# Substitutions in a minibinder designed against a bacterial cold-shock protein

The target was a bacterial cold-shock protein.

Target sequence: MIGTVKWYNQTKGYGFIAPDGGGADVFVHNSALKAAGLVTLSEGERVSFEIVTSKTGKLEASNLSLPS

Starting binder sequence: QSIREAFGDAIDKVANVLEPLRDKIDVDALIRKLQEARKGIDNRDDVEEAMISGLIDVNEAAKKGGVSEKTIKDTLIKIIDILHDVLEKFANQ

Backbone model:
Amino acid sequence: MIGTVKWYNQTKGYGFIAPDGGGADVFVHNSALKAAGLVTLSEGERVSFEIVTSKTGKLEASNLSLPS
Amino acid sequence: QSIREAFGDAIDKVANVLEPLRDKIDVDALIRKLQEARKGIDNRDDVEEAMISGLIDVNEAAKKGGVSEKTIKDTLIKIIDILHDVLEKFANQ
């Protein structure tokens, strides 16, 4: 799915993405950026991602890529 | 001081950060969830999982409560700072 980065705090490694289709914001952790070879995300940046469920049952972004 | 006790002290600070939003969100419910999570904390990974879950809950509650996006971002960054200090204090555990 595609979304827009709401914000990402590079120092602490946490942020949120707003999905294009609406609904709840999706949490993103620095580990997902590292797996995609990314260092940071900028507010307003468009990203492609998958949603995964954490051990606590919360939804997080994975498989990040920059759409063409 | 144990990591569980340090997390408990941090929850009190989080409550103070959330207090100005009490007219728009159920602060007591959010803090209660953090206090429940505290009971299962034994290590740094437990703290980070609880922090991430709490950030997601606060973001959702604040958005539903009509808090501005700028205020939501500023609030979450303060909570991250508070809870990340616990992770740094116990960096060797």

All structures and binding outcomes here were predicted from a modelled interface, not measured.

## Step 1: Ile77 to Gln

Changing binder Ile77 to Gln, in helix 4, was expected to enhance affinity. The isoleucine had only grazed target Asn9, whereas the glutamine hydrogen-bonded to it and packed against both it and target Trp7. A long, neutral amide probably suited this partly polar site. Binder Glu49 also gained a salt bridge to target Lys55, and this design became the running best.

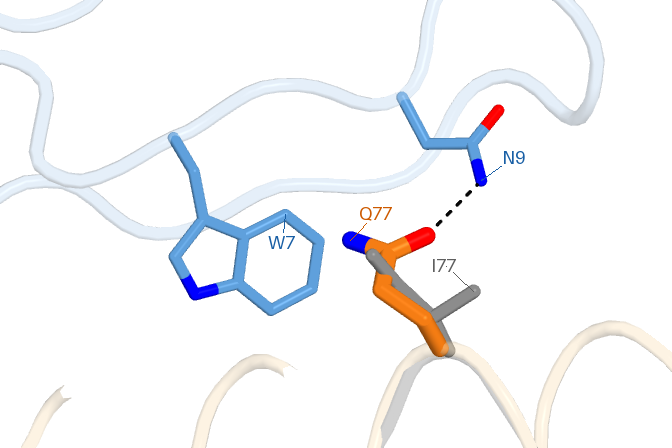
Ile77 to Gln beside target Trp7 and Asn9, with the old side chain gray, the new one orange and target residues blue. Dashes in these pictures mark polar contacts in a single prediction; the description keeps to bonds found in a majority of the models.

## Step 2: Met51 to Tyr

Met51 to Tyr, in helix 3, made the design far less likely to bind, by the model. Methionine had rested against target Tyr14, but tyrosine found no stable contact, and binder Glu49 lost its bridge to target Lys55. These losses did not clearly explain so large a drop. Met51 was retained.

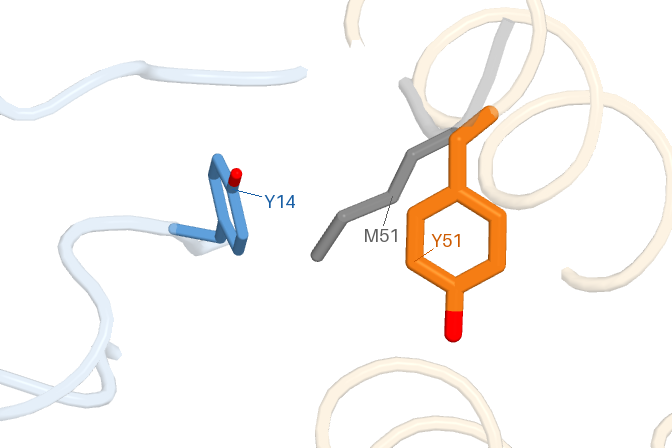
Met51 to Tyr beside target Tyr14.

## Step 3: Glu49 to Asp and Ile80 to Pro

Together, Glu49 to Asp and Ile80 to Pro were expected to reduce affinity greatly, and were discarded. In helix 3, Asp49 preserved the bridge to target Lys55 and added contact with Thr56. In helix 4, Ile80 had packed against target Trp7, Lys12 and Tyr14; proline lost Trp7, while binder Glu48, Met51 and Ile52 lost interactions with Tyr14. Proline may have distorted the helix, although it was not tested alone.

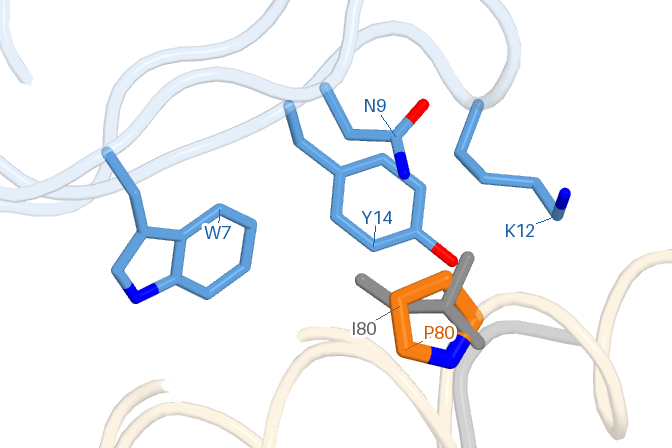
Ile80 to Pro among target Trp7, Asn9, Lys12 and Tyr14.

## Step 4: Asn59 to Ile, Lys73 to Arg and Gln77 to Thr

By the model, binding was far less likely with Asn59 to Ile, Lys73 to Arg and Gln77 to Thr. In the running best, Asn59 hydrogen-bonded to target Asp25, Lys73 paired with target Glu43, and Gln77 hydrogen-bonded to target Asn9. The variant could not be placed reliably on the target, so its contacts offered no explanation, and it was dropped.

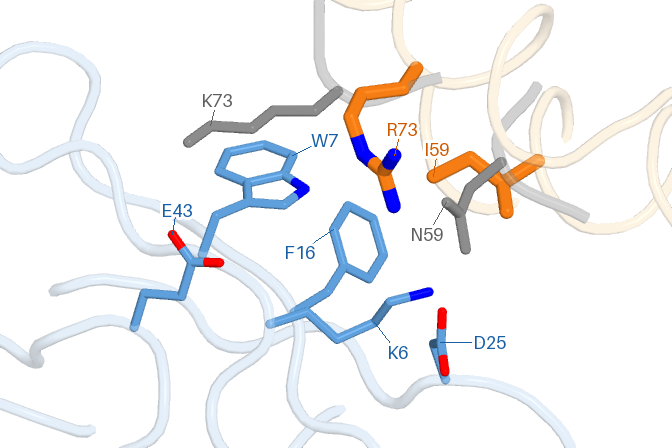
Asn59 to Ile and Lys73 to Arg with target Lys6, Trp7, Phe16, Asp25 and Glu43.

## Step 5: Glu48 to Asp

Shortening Glu48 to Asp, in helix 3, was expected to reduce affinity sharply. Glutamate had hydrogen-bonded to target Tyr14 and His29, but aspartate reached only Tyr14. Because the charge was unchanged, side-chain length was probably what mattered. Glu48 stayed.

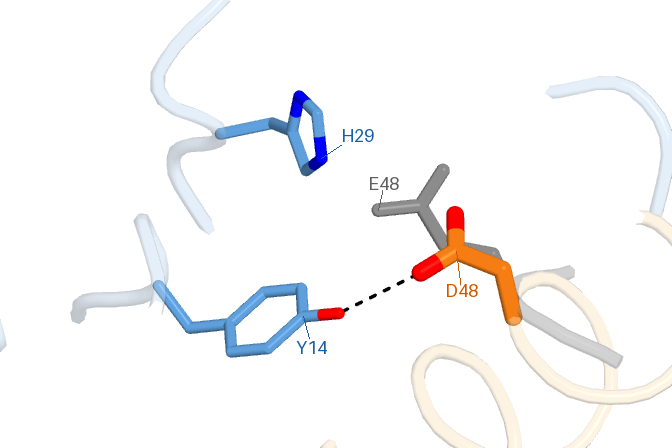
Glu48 to Asp beside target Tyr14 and His29.

## Step 6: Met51 to Thr and Glu69 to Gln

Met51 to Thr with Glu69 to Gln left predicted affinity about the same. Thr51 only brushed target Tyr14. In helix 4, Gln69 replaced a salt bridge to target Lys6 with a hydrogen bond and removed a negative charge near target Asp25. Losses and gains may have cancelled; neither substitution was carried forward.

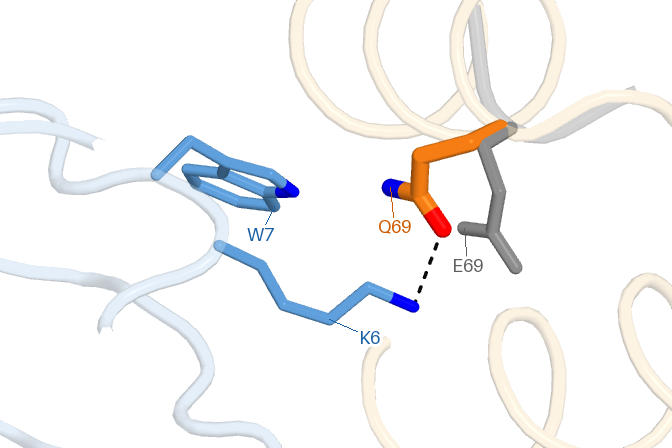
Glu69 to Gln near target Lys6 and Trp7.

## Step 7: Glu49 to Val and Leu55 to Ile

With Glu49 to Val and Leu55 to Ile, both in helix 3, the design was less likely to bind, by the model. Valine touched target Thr56 but could not form the salt bridge to Lys55. Ile55 packed against target Phe16, which leucine had scarcely reached. The lost charge pair may have outweighed the added packing, and the running best stood.

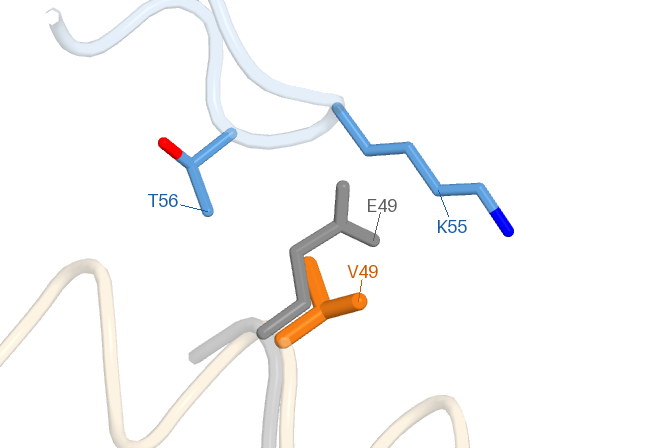
Glu49 to Val beside target Lys55 and Thr56.

## Step 8: Glu49 to Asp and Gln77 to Ser

Little change in affinity was expected from Glu49 to Asp with Gln77 to Ser. Asp49 kept the bridge to target Lys55 and touched Thr56, while Ser77 gave up the contacts with target Trp7 and Asn9. Either those contacts were dispensable here or the aspartate compensated. The pair was not adopted.

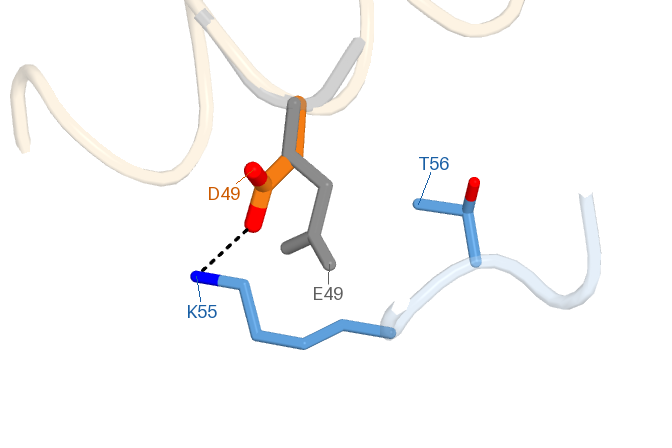
Glu49 to Asp beside target Lys55 and Thr56.

## Step 9: Glu49 to Asp and Ile80 to Phe

Combining Glu49 to Asp with Ile80 to Phe made binding much less likely, by the model. Phe80 still met target Lys12 and Tyr14 but not Trp7, and Asp49 formed no bridge to target Lys55. Binder Glu48 also lost its hydrogen bonds to target Tyr14 and His29. The bulky ring may have shifted how the helices sat on the target. Both substitutions were set aside.

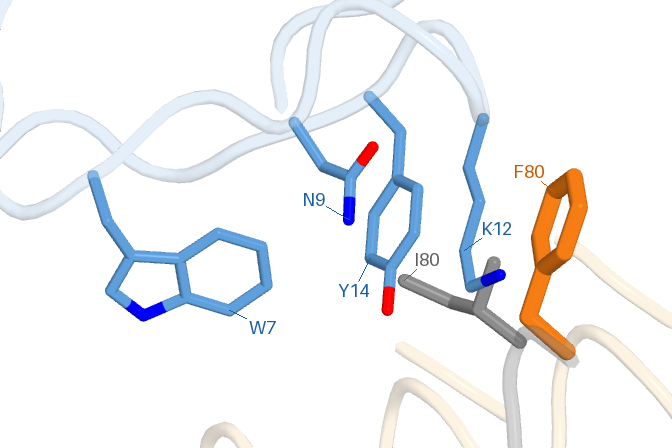
Ile80 to Phe among target Trp7, Asn9, Lys12 and Tyr14.

## Step 10: Met51 to Phe, Ser53 to Trp and Lys73 to Val

Met51 to Phe, Ser53 to Trp and Lys73 to Val were jointly expected to reduce affinity greatly, and none was kept. Phe51 lost contact with target Tyr14, and Val73 stayed against target Trp7 without the bridge to Glu43. Ser53 had touched target Lys58; tryptophan also reached Thr56 and Gly57. Target Lys58 switched salt-bridge partners from binder Asp57 to Glu49, which left target Lys55. Disrupted charge pairing was a plausible cause.

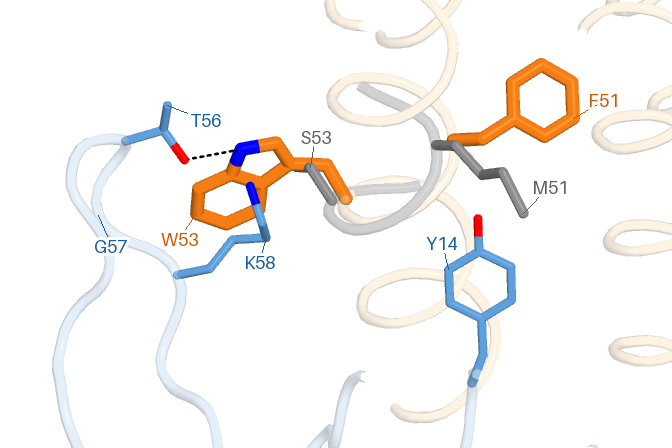
Ser53 to Trp and Met51 to Phe with target Tyr14, Thr56, Gly57 and Lys58.

## Step 11: Glu49 to Trp and Ile80 to Glu

A large reduction in affinity was expected from Glu49 to Trp with Ile80 to Glu. Trp49 lay against target Lys55 and Thr56 without a salt bridge. Glu80 gained one to target Lys12 but lost Trp7, and binder Glu48, Met51 and Ile52 lost interactions with target Tyr14. A carboxylate probably fitted poorly between these aromatic rings. The running best was unchanged.

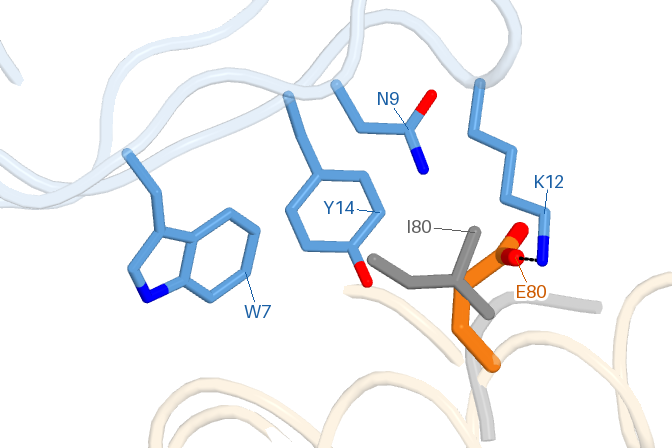
Ile80 to Glu among target Trp7, Asn9, Lys12 and Tyr14.

## Step 12: Met51 to Phe

On its own, Met51 to Phe left the design about as likely to bind, by the model, and was not adopted. Phe51 made no lasting contact, although binder Leu83 now packed against target Tyr14. This pointed to the other substitutions as the likelier problem in step 10. It also suggested that tyrosine's hydroxyl, more than lost methionine packing, lay behind step 2.

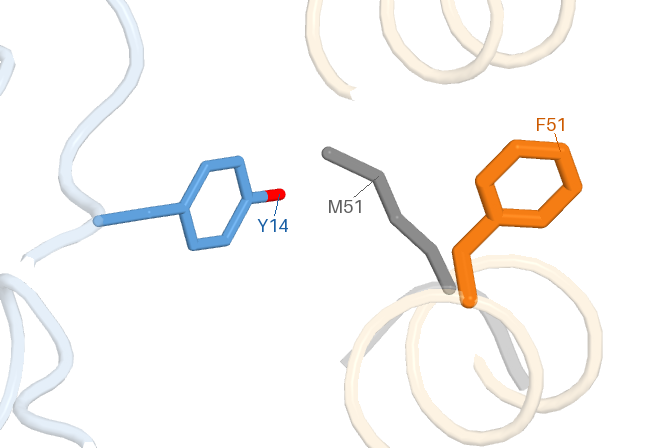
Met51 to Phe beside target Tyr14.

## Step 13: Glu49 to Asp, Gln77 to Asp and Leu87 to Phe

The model made binding far less likely after Glu49 to Asp, Gln77 to Asp and Leu87 to Phe. Asp49 held the bridge to target Lys55, but Asp77 only skimmed target Trp7 and Asn9, and Phe87 lost leucine's faint contact with target Tyr14. Since Ser77 had been tolerated alongside Asp49, the charge at 77 or the bulk at 87 was a likelier cause than lost contacts. The variant was discarded.

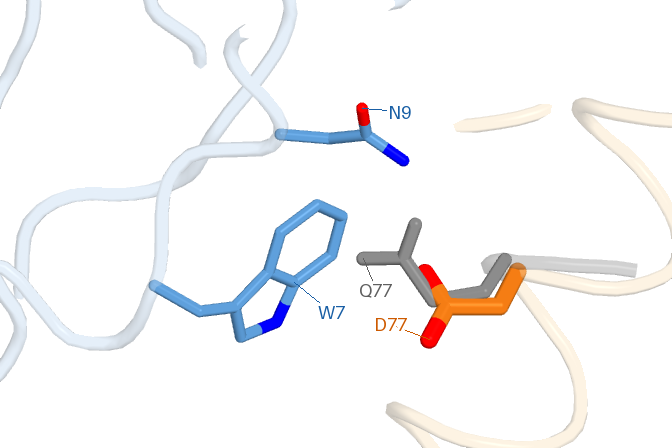
Gln77 to Asp beside target Trp7 and Asn9.

## Step 14: Leu76 to His

Leu76 to His, in helix 4, was expected to reduce affinity steeply. Both side chains packed against target Trp7 and Phe16, but with histidine, binder Gln77 lost its packing against target Trp7 and Asn9. Burying a polar ring on this aromatic surface was probably costly, and leucine remained.

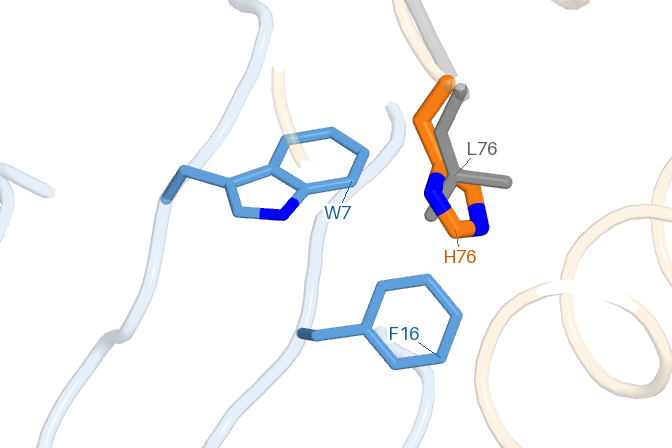
Leu76 to His beside target Trp7 and Phe16.

## Step 15: Glu48 to Tyr and Gln77 to Phe

Glu48 to Tyr with Gln77 to Phe left the design much less likely to bind, by the model. Tyr48 packed against target Tyr14 and His29 but hydrogen-bonded only to His29. Phe77 covered target Trp7 and Asn9 without a hydrogen bond, and binder Glu49 lost its bridge to target Lys55. Aromatic bulk apparently could not replace the polar interactions; neither substitution was retained.

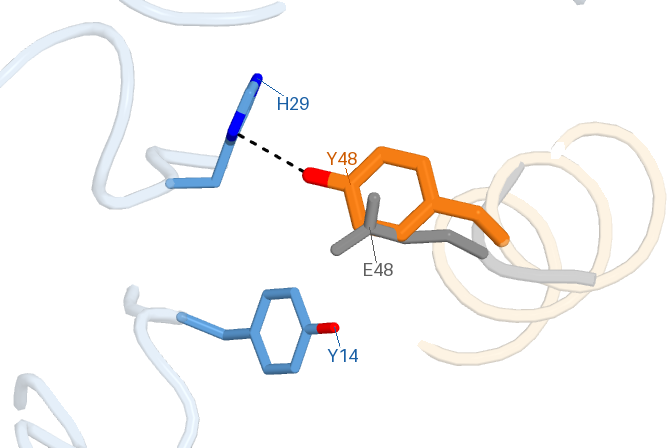
Glu48 to Tyr beside target Tyr14 and His29.

## Step 16: Ser53 to Val and Lys63 to Arg

Ser53 to Val and Lys63 to Arg, both in helix 3, were together expected to enhance affinity. Valine kept serine's contact with target Lys58 and added Thr56. Arginine, like lysine, formed a salt bridge to target Asp25 while lying near the positive target Lys6. The extra packing may have helped, but the effects were not separated. Both entered the running best.

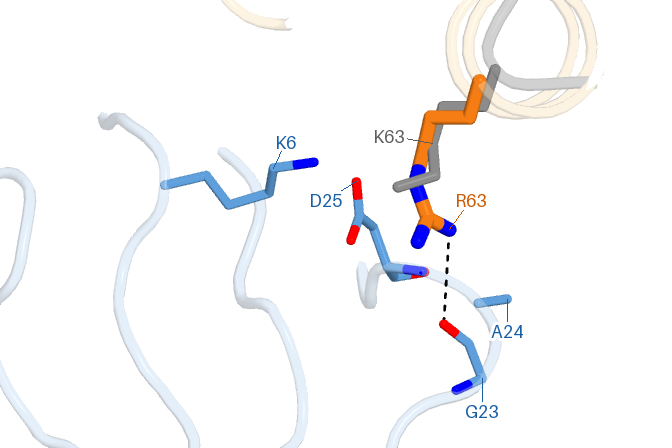
Lys63 to Arg near target Lys6, Gly23, Ala24 and Asp25.

## Step 17: Arg63 to Glu, Leu76 to Glu and His84 to Trp

Arg63 to Glu, Leu76 to Glu and His84 to Trp were expected to reduce affinity greatly, and the set was dropped. Glu63 paired with target Lys6 but faced the negative target Asp25, which lost its hydrogen bond to binder Asn59. Trp84 added target Tyr14 to histidine's contact with Lys12. Glu76 hydrogen-bonded to target Trp7 yet placed a charge against that ring and Phe16, a probable penalty given step 14.

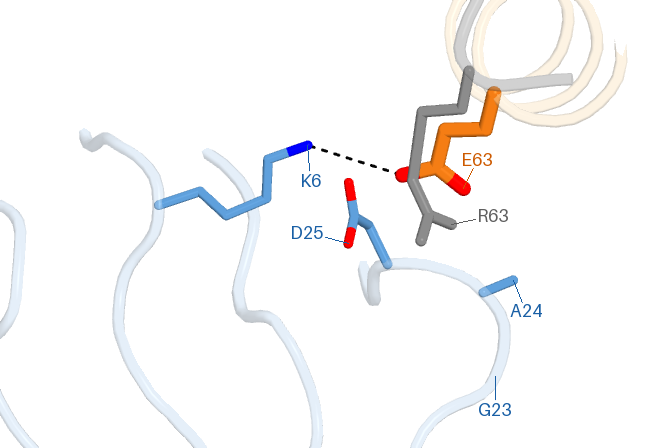
Arg63 to Glu near target Lys6, Gly23, Ala24 and Asp25.

## Step 18: Glu49 to Asp, Gly54 to Ala and His84 to Trp

With Glu49 to Asp, Gly54 to Ala and His84 to Trp, the design was more likely to bind, by the model. In the running best, Glu49 now touched only target Thr56; aspartate restored the bridge to Lys55. In helix 4, Trp84 spanned target Lys12 and Tyr14, where histidine had met only Lys12. Ala54, like glycine, had no stable target contact but may have steadied helix 3. All were kept, with their individual contributions unresolved.

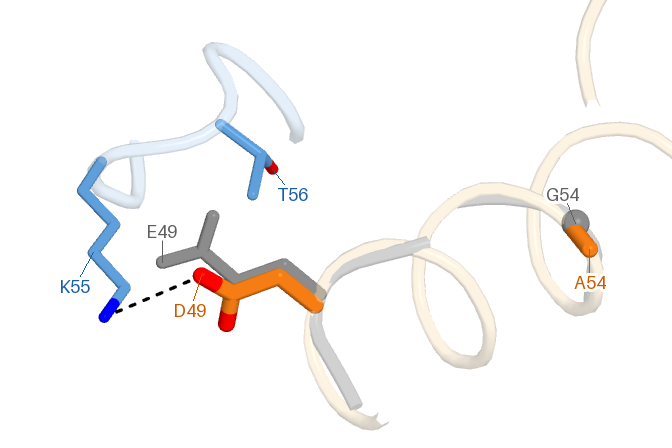
Glu49 to Asp and Gly54 to Ala with target Lys55 and Thr56.

## The final design and the target's preferences

The design from step 18 was the overall best and, by the model, far more likely to bind than the start. It carried Glu49 to Asp, Ser53 to Val, Gly54 to Ala, Lys63 to Arg, Ile77 to Gln and His84 to Trp.

Final binder sequence: QSIREAFGDAIDKVANVLEPLRDKIDVDALIRKLQEARKGIDNRDDVEDAMIVALIDVNEAARKGGVSEKTIKDTLQKIIDILWDVLEKFANQ

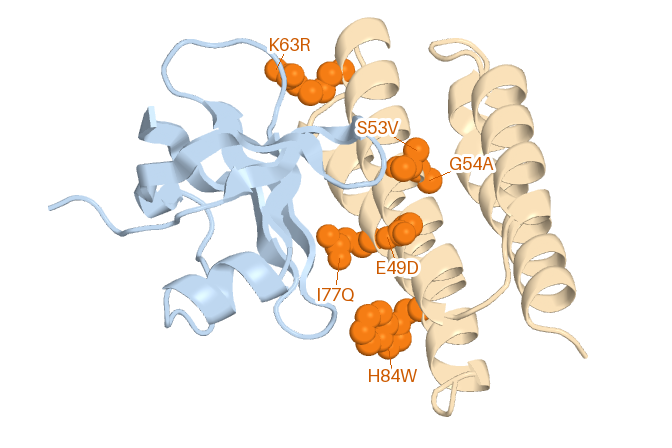
The final complex, with the target pale blue, the binder pale orange and side chains differing from the start as orange spheres.

The predictions favored aliphatic side chains from helices 3 and 4 over the target's aromatic Trp7, Tyr14, Phe16 and Phe27. Binder Ile52, Leu55, Ile56, Leu76 and Ile80 formed this core, flanked by Val53 and Trp84. Position 51 accepted methionine or phenylalanine, and threonine in combination.

Around the core, they favored polar side chains of suitable length and charge. The clearest cases were binder Glu48, reaching target Tyr14 and His29, and neutral Gln77 beside target Asn9. Binder Asp49, Asp57, Glu69 and Asp81 paired with target Lys55, Lys58, Lys6 and Lys12, respectively, while binder Arg63 and Lys73 met target Asp25 and Glu43.

The predictions disfavored aspartate at binder position 48, tyrosine at 51 and histidine at 76, each tested alone. Less directly, the combined substitutions argued against a negative charge at 76 or 77, and against replacing Ile80 with proline, phenylalanine or glutamate.